# Tuning a nanobody against a MaoC-like dehydratase domain-containing protein

The target was the protein annotated "N-terminal of MaoC-like dehydratase domain-containing protein", from Betaproteobacteria.

Target sequence: MRERDPARVDPVRMIECAYDVPTYLDYASVVSKDPQTLGLRKLESDNPFLYEYELATPIQVFGLETRRIAMASGALLAALDDVKPQTIAERLKIEEPIRDDAFKYMAMRVVHHTLEQVSGVKETINTVISLEVSTVITHPGKVLAGCSYRVNTF

Starting nanobody, numbered sequentially along the chain: EVQLLESGGGEVQPGGSLRLSCAASGFNLRLYETSWYRQAPGKQREWVSVIFIDNIKGYAESVKGRFTISRDNAKNTLYLQMSSLRAEDTAVYYCTSKLNFFFYDYKKQTYWGQGTLVTVKP

Predicted structure:
Amino acid sequence: MRERDPARVDPVRMIECAYDVPTYLDYASVVSKDPQTLGLRKLESDNPFLYEYELATPIQVFGLETRRIAMASGALLAALDDVKPQTIAERLKIEEPIRDDAFKYMAMRVVHHTLEQVSGVKETINTVISLEVSTVITHPGKVLAGCSYRVNTF
Amino acid sequence: EVQLLESGGGEVQPGGSLRLSCAASGFNLRLYETSWYRQAPGKQREWVSVIFIDNIKGYAESVKGRFTISRDNAKNTLYLQMSSLRAEDTAVYYCTSKLNFFFYDYKKQTYWGQGTLVTVKP
Repeated sequence: MRERDPARVDPVRMIECAYDVPTYLDYASVVSKDPQTLGLRKLESDNPFLYEYELATPIQVFGLETRRIAMASGALLAALDDVKPQTIAERLKIEEPIRDDAFKYMAMRVVHHTLEQVSGVKETINTVISLEVSTVITHPGKVLAGCSYRVNTF
Repeated sequence: EVQLLESGGGEVQPGGSLRLSCAASGFNLRLYETSWYRQAPGKQREWVSVIFIDNIKGYAESVKGRFTISRDNAKNTLYLQMSSLRAEDTAVYYCTSKLNFFFYDYKKQTYWGQGTLVTVKP
């Protein structure tokens, strides 16, 4: 789904992989530059790869309530407390985790995937939109779950 | 320890066929994006083919219709079936695997094999 106005983007829908890559990119740009216009308060983070925000009003996502979201390269994630990552992965219909050991949980399921050769362009364009569930060592007891919106070329 | 080991290279006549193998250890190939690249003498390394975790496959235009990528999850092995080989296919072929997701704890990691030489005789 394409939404051209970042202020009209529903973060729950974006966390649930309901938008397209251009919508994510426009939204992420505003979040990075001016999060307050989207009702987000930037938080300090101990993880240099995560940009964390507090929502003014709690959201419901994956059967849980939270006020915490994180943006990572290509992803918008909910930060969830008091839940096992396996529970979220099951709700997202992820059959097998990439990693599930004492130090890390990682799981994903591709929701949308295109691989295109554009006429007049040498490169092949790969677009992948995926549900993701993970844990990070800097955030013990938290589950990060949401959606990645990725494009690369070959 | 993560390792990728290519095999199956050799000399072949034009129009011939070869199958390259890439045996992976230390991780499950089915959970990674896995690709073939090649580098001819004096040229830049170029992408040849990719297989994604959802089994979508991609090919460079120069090899489309002649090369087939596949994966045997039980053997943890990536294959490249090459047919209708041409002199310009002469190169060292490398397999790669990368984890395209979950940057938030560590650097994106790409693993490379040591390569296997394919020579198509003039």

All structures and binding effects described here were predicted by computation, not measured.

## CDR3 and its surroundings

The first mutant, F52I+F102W, was predicted to be a large regression from the starting design. In CDR2, Phe52 had rested against target His113, Leu115, Asn126 and Phe154, while in CDR3, Phe102 had covered target Met106, Ala107, Met108, Glu132 and Ser134. The mutant could not be placed reliably on the target, so contacts could not show which mutation was responsible.

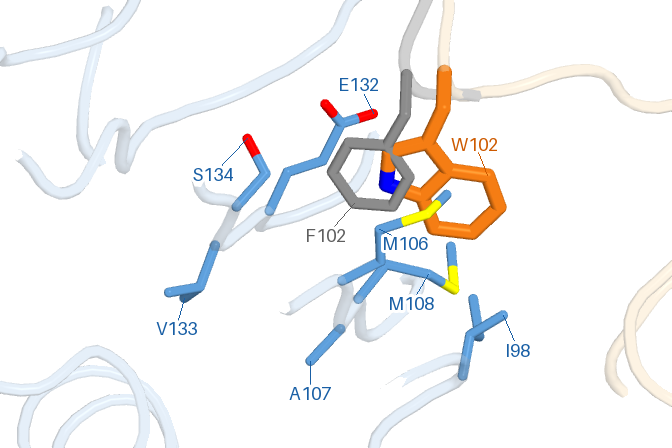
F102W near target Met106, Met108, Glu132 and Ser134, with the old side chain gray, the new one orange and target residues blue. Only one of the repeated predictions is pictured each time, with dashes for its possible hydrogen bonds; a bond that most other predictions lack is treated as absent in the text.

N100E+Y104D versus the starting design was equivalent in predicted binding and was not kept. Glu100 replaced a backbone hydrogen bond to target Arg150 with a salt bridge. Asp104 gave up the tyrosine's packing against target Phe49, Leu50, Ala72, Leu77 and Leu144, and took over binder Asp105's salt bridge to target Lys104. Charge pairing may have offset the lost packing.

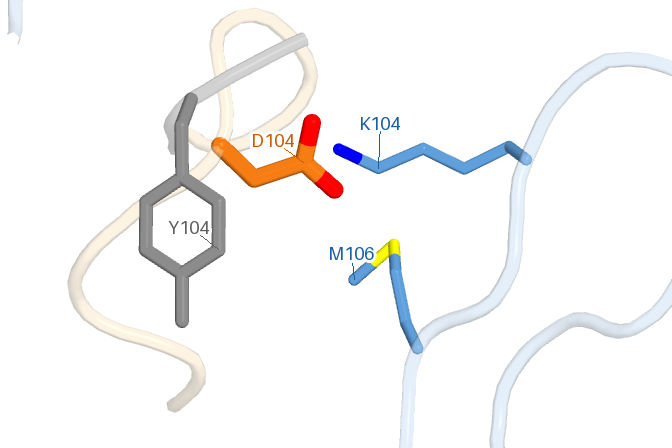
Y104D near target Lys104 and Met106, with the old binder overlaid on the new pose.

Applied to the starting binder, S35Q+Y104R+D105G was predicted to be highly detrimental. Arg104 brought a positive charge close to target Arg150, and Gly105 lost the salt bridge to target Lys104. Binder position 35 only grazed target Phe154 before and after, so poorer charge matching in CDR3 seemed the likelier cause.

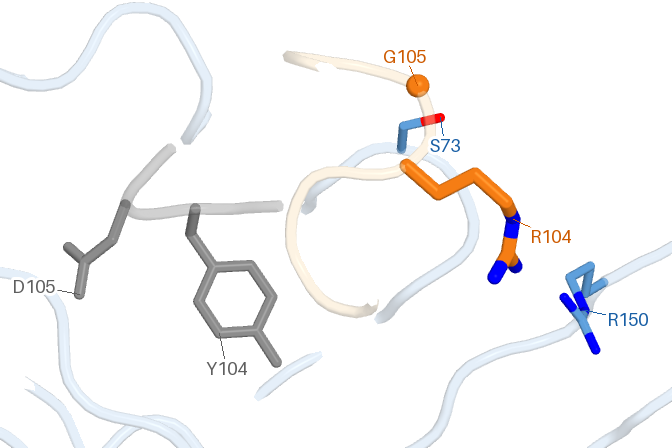
Y104R+D105G near target Ser73 and Arg150, with the old binder overlaid on the new pose.

## CDR1 and CDR3 around target Glu96 and Arg150

L31F+Q109Y was a predicted improvement on the starting design. In CDR1, Leu31 had touched only target Ile98, whereas the larger Phe31 also reached Glu96 and Pro97. Gln109 had lacked a stable partner, but Tyr109 hydrogen-bonded to target Arg99 and lay against Met106. Either ring could have helped, and both were carried forward.

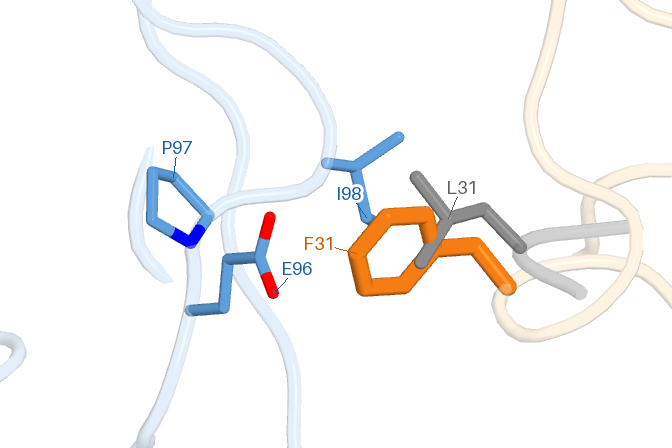
L31F beside target Glu96, Pro97 and Ile98.

Against this new best design, N100H+F102P+Y104A was computed to be equivalent and was set aside. His100 leaned on target Arg150, which also gained a salt bridge from binder Glu33. Pro102 met target Ala75 and Glu132 but lost a backbone hydrogen bond to the latter, consistent with proline's missing amide hydrogen. Ala104 and Tyr109 lost their hold on the target. Gains and losses apparently balanced.

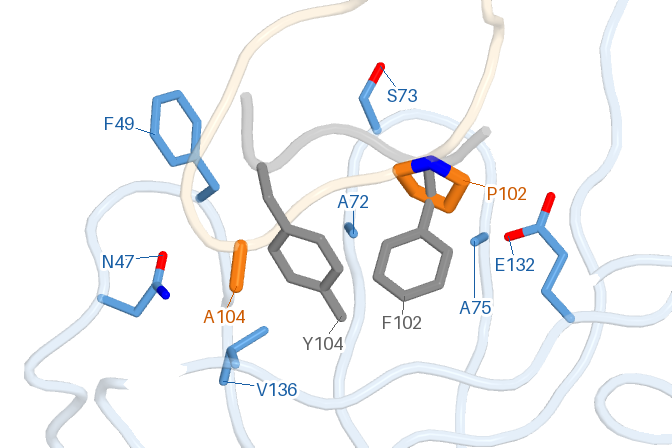
F102P+Y104A near target Phe49, Ala75, Glu132 and Val136.

N28K+R30K+Y106G was predicted to benefit binding and became the best design so far. Asn28 had made no lasting contact, but Lys28 formed a salt bridge with target Glu96, while Lys30 preserved the one Arg30 had made. Gly106 merely brushed target Phe49. The added charge pair was a plausible explanation, although it was not tested alone.

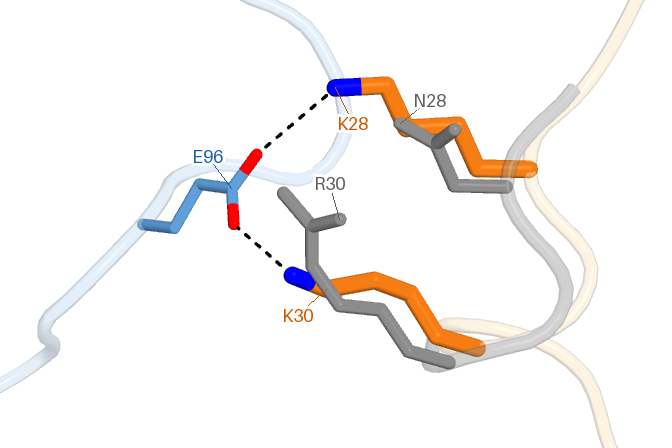
N28K+R30K beside target Glu96.

## CDR2 and neighbouring loops across the target's strands

D54S+F102G was a predicted regression from the best design so far. Ser54 retained the hydrogen bond to target His113, though not the packing. Gly102 removed a ring that had lain across target Ile98, Met106, Met108, Glu132 and Ser134. Binder Phe101 picked up part of that surface, but perhaps too little to compensate.

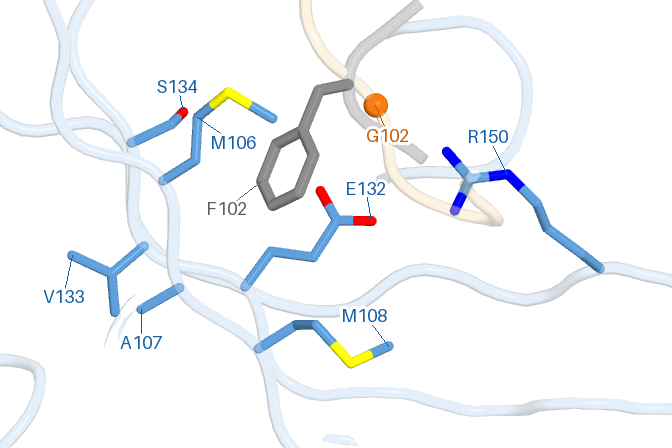
F102G near target Met106, Met108, Glu132 and Arg150.

K30R+I56Y+F101Q versus the best design so far was modelled as much weaker. Arg30 still paired with target Glu96, although binder Lys28 no longer did, and Tyr56 kept isoleucine's partners, target His113 and Leu115. Gln101 lost the phenylalanine's packing against target Met108, Glu132 and Arg150, suggesting that a polar side chain suited this position poorly.

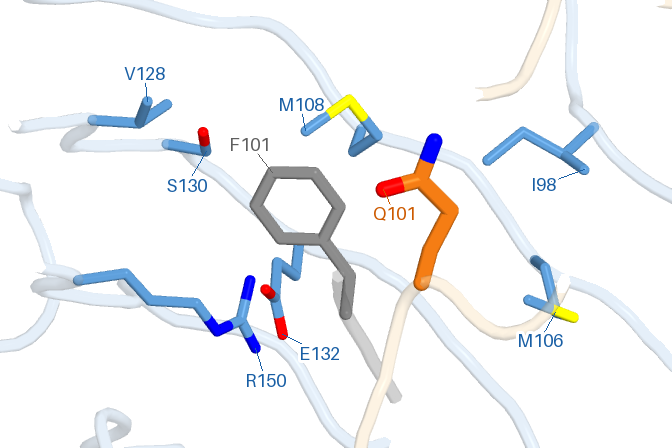
F101Q near target Met106, Met108, Glu132 and Arg150.

Applied to the same binder, F31Q+F103L was predicted to be neutral and was not adopted. Gln31 stayed against target Ile98 and hydrogen-bonded to the backbone of Pro97, possibly making up for the missing ring. Leu103 gave up the contact with target Arg150 and only skimmed Phe49, which suggested that binder Phe103 had contributed little.

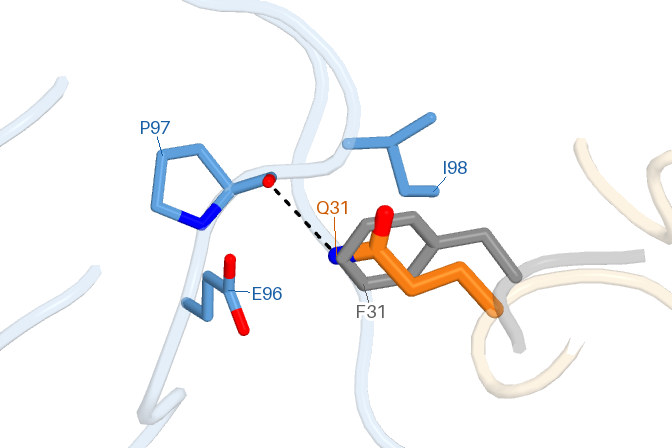
F31Q beside target Glu96, Pro97 and Ile98.

I53M+G58Y+D105Y was computed to be a step back from the best design so far. Where glycine had hardly reached the target, Tyr58 packed against Leu115 and hydrogen-bonded to Gln117 and Thr124. However, the binder shifted, Met53 lost target Val110, and Tyr105 forfeited the salt bridge to target Lys104. The new contacts apparently could not repay those losses.

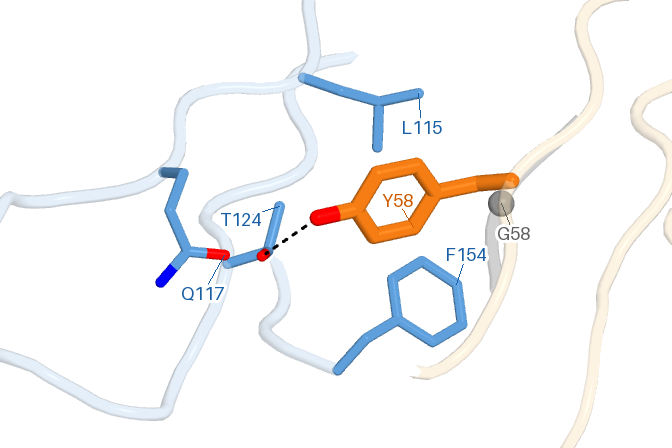
G58Y among target Leu115, Gln117, Thr124 and Phe154.

Compared with the best design so far, F52L+F101L was equivalent in predicted binding and was not kept. Leu52 held on to target His113 and Leu115 while losing Asn126 and Phe154, and Leu101 retained target Met108. Binder Glu33 gained a hydrogen bond to target Asn126. Leucine seemed to preserve enough hydrophobic contact at both positions without an aromatic ring.

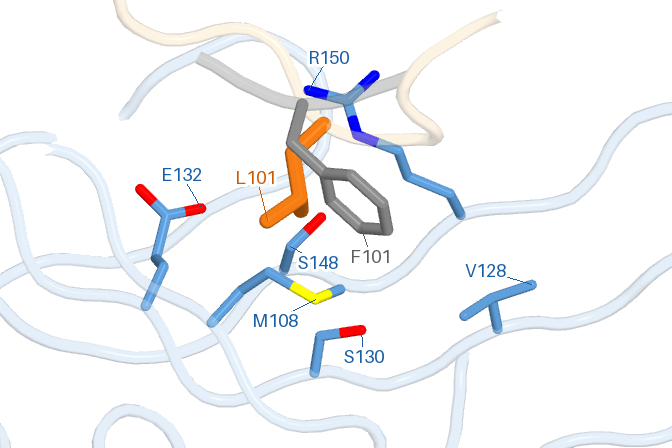
F101L near target Met108, Val128, Glu132 and Arg150.

## CDR1 and the base of CDR2

F31Y+V50Y was predicted to be highly detrimental to binding. Tyr31 hydrogen-bonded to target Glu96 but lost Pro97, and binder Lys28 lost its salt bridge. Val50 had touched only target Phe154, whereas Tyr50 also reached His113, Leu115 and Asn126. Binder Phe52 lost the latter pair, so the bulky newcomer may have displaced a well-seated neighbour.

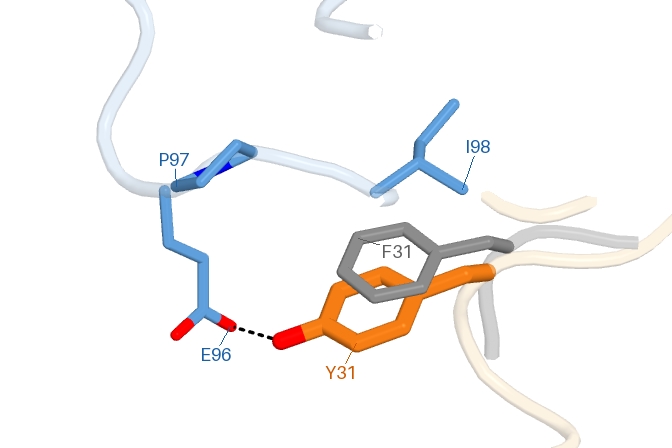
F31Y beside target Glu96, Pro97 and Ile98.

K30S+V50L+G106Y was a large predicted regression from the best design so far. Ser30 dropped the salt bridge to target Glu96. Leu50 sat against target Phe154 as valine had, and Tyr106 added packing with target Phe49. The lost charge pair was the evident cost, though the contacts did not fully explain so large a decline.

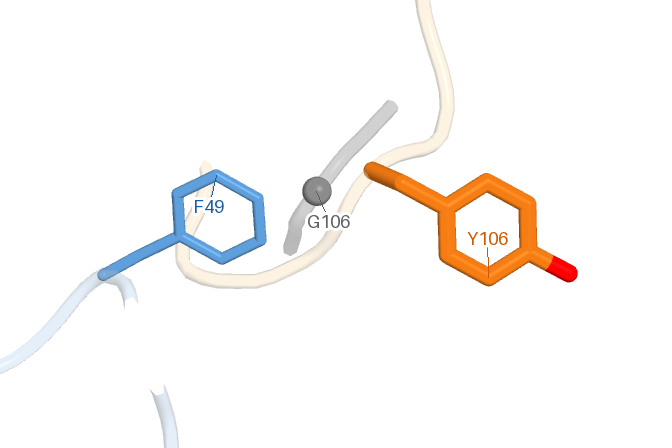
G106Y beside target Phe49.

## CDR3 between target Phe49, Lys104 and Met108

Y104L+Y109F versus the best design so far was modelled as equivalent and was not carried forward. Leu104 abandoned the tyrosine's broad hydrophobic contact and its hydrogen bonds to target Asn47, Glu132 and Ser134. Phe109 let go of target Met106. Meanwhile, binder Phe101 spread onto target Ile98, Met106 and Ser134, so the loop may have compensated by rearranging.

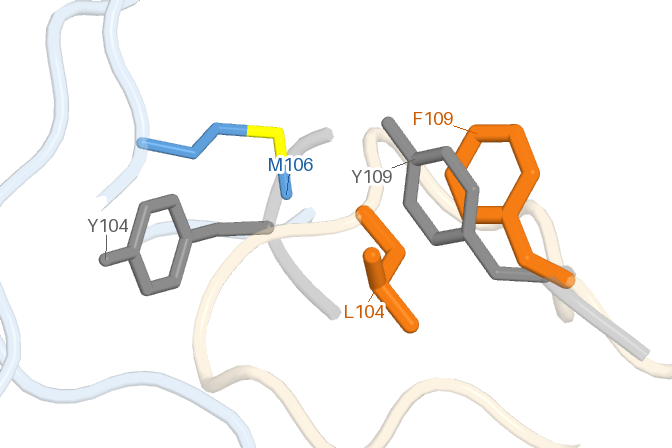
Y104L+Y109F near target Met106, with the old binder overlaid on the new pose.

Applied to the best design so far, V50K+F102Y+Y104R was predicted to be very damaging. Lys50 put a charge against target Phe154, and Tyr102 left target Met106 and Met108 for Phe49 and Ser73. Arg104 paired with target Glu132 but also approached the like-charged Arg150, and binder Asp105 lost its salt bridge. Any of these changes could have contributed.

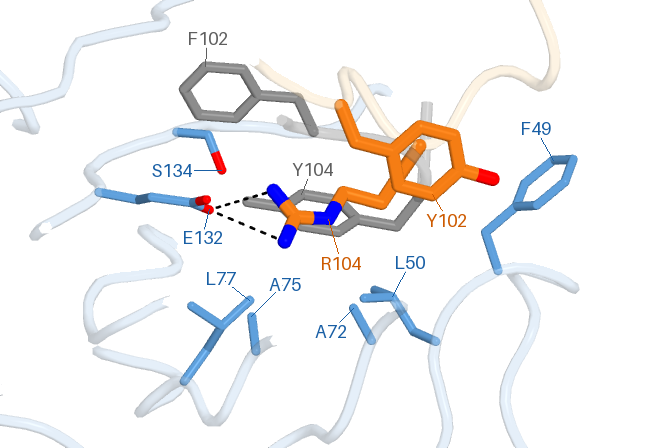
F102Y+Y104R near target Phe49, Leu50, Ala72 and Glu132.

F103E+Y104A was a predicted improvement on the best design so far, and both mutations were kept. Glu103 left target Arg150 and only grazed Phe49 and Lys104. Ala104 preserved the backbone hydrogen bond to target Asn47 and contact with Leu50 and Val136. Binder Phe101 gained target Ile98 and Met106, while binder Phe102 now occupied the tyrosine's former site at target Ala72, Leu77 and Leu144. Removing bulk may have let the loop settle better.

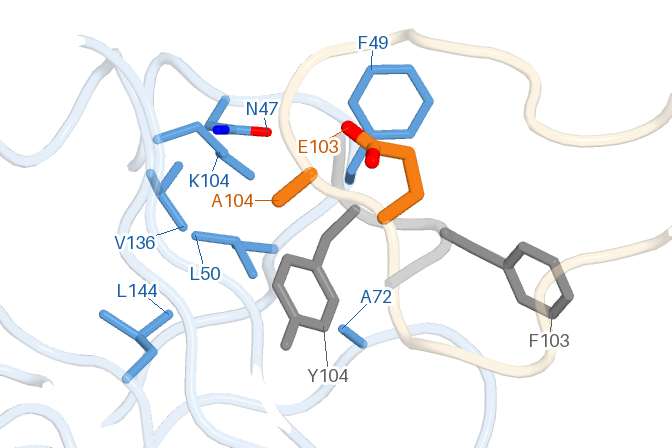
F103E+Y104A near target Asn47, Phe49, Leu50, Lys104 and Val136.

Against that updated design, D54P+F101V was predicted to bind much more weakly. Pro54 lost the hydrogen bond to target His113, and nearby binder Phe52 came away from target Phe154. Val101 kept target Ile98 and Met108 and made a backbone hydrogen bond to Arg150, but no longer reached Met106, Ala107, Glu132 or Ser134. Valine may have been too short, or proline may have distorted CDR2.

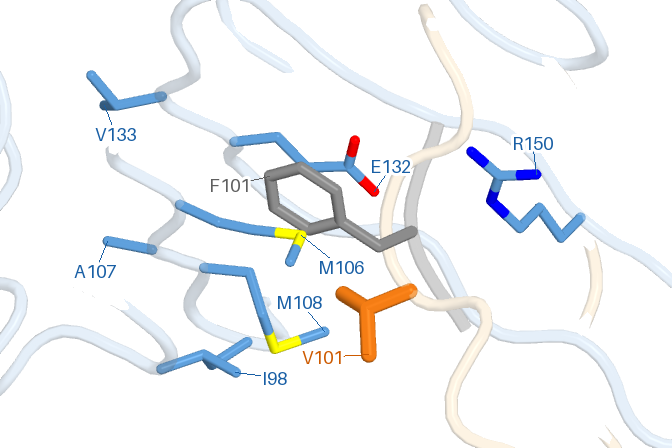
F101V near target Ile98, Met106, Met108 and Arg150.

Applied to the best design so far, N100Q+D105R was predicted to be strongly detrimental. Gln100 lost the hydrogen bond to target Arg150. Asp105 had paired with target Lys104 and hydrogen-bonded to the backbone of Ile137, whereas Arg105 made only glancing contacts. Binder Phe101 also lost target Ile98 and Met108, so the charge reversal may have helped unseat the loop.

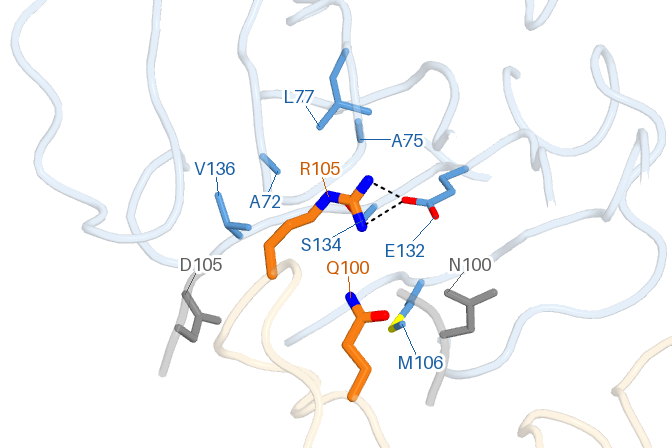
N100Q+D105R near target Ala72, Glu132 and Val136, with the old binder overlaid on the new pose.

## The whole interface

The overall best design carried N28K+R30K+L31F+F103E+Y104A+Y106G+Q109Y. It was predicted to bind far better than the starting nanobody, with a confidently modelled interface.

Final sequence: EVQLLESGGGEVQPGGSLRLSCAASGFKLKFYETSWYRQAPGKQREWVSVIFIDNIKGYAESVKGRFTISRDNAKNTLYLQMSSLRAEDTAVYYCTSKLNFFEADGKKYTYWGQGTLVTVKP

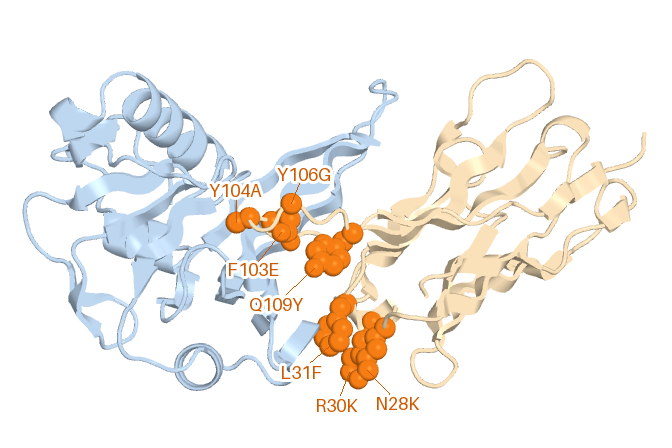
The final complex, with the target pale blue, the binder pale orange and side chains that differ from the start as orange spheres.

Because mutations always came in groups, the preferences at individual positions remained inferences. In CDR1, the predictions favored positive residues at 28 and 30 facing target Glu96, and phenylalanine at 31 over target Pro97 and Ile98, with glutamine tolerated. Around CDR2, they favored Trp47 and a compact Val50 against target Phe154, hydrophobic residues at 52 and 56 over target His113 and Leu115, Ile53 against target Met108 and Val110, and Asp54 bonded to target His113.

In CDR3, they favored a polar residue at 100 able to engage target Arg150, phenylalanine or leucine at 101 over target Met108, and phenylalanine at 102, although proline was tolerated in one combination. Alanine sufficed at binder position 104 despite the tyrosine's extensive contacts, and Tyr109 lay against target Met106. Target Lys104 was best served by an acidic partner, normally binder Asp105.

The predictions argued against enlarging binder Val50, placing arginine at 104, putting glutamine or valine at 101, or using glycine, tyrosine or tryptophan at 102. Above all, they favored hydrophobic cover of the target's strands, with opposite charges kept beside target Glu96 and Lys104.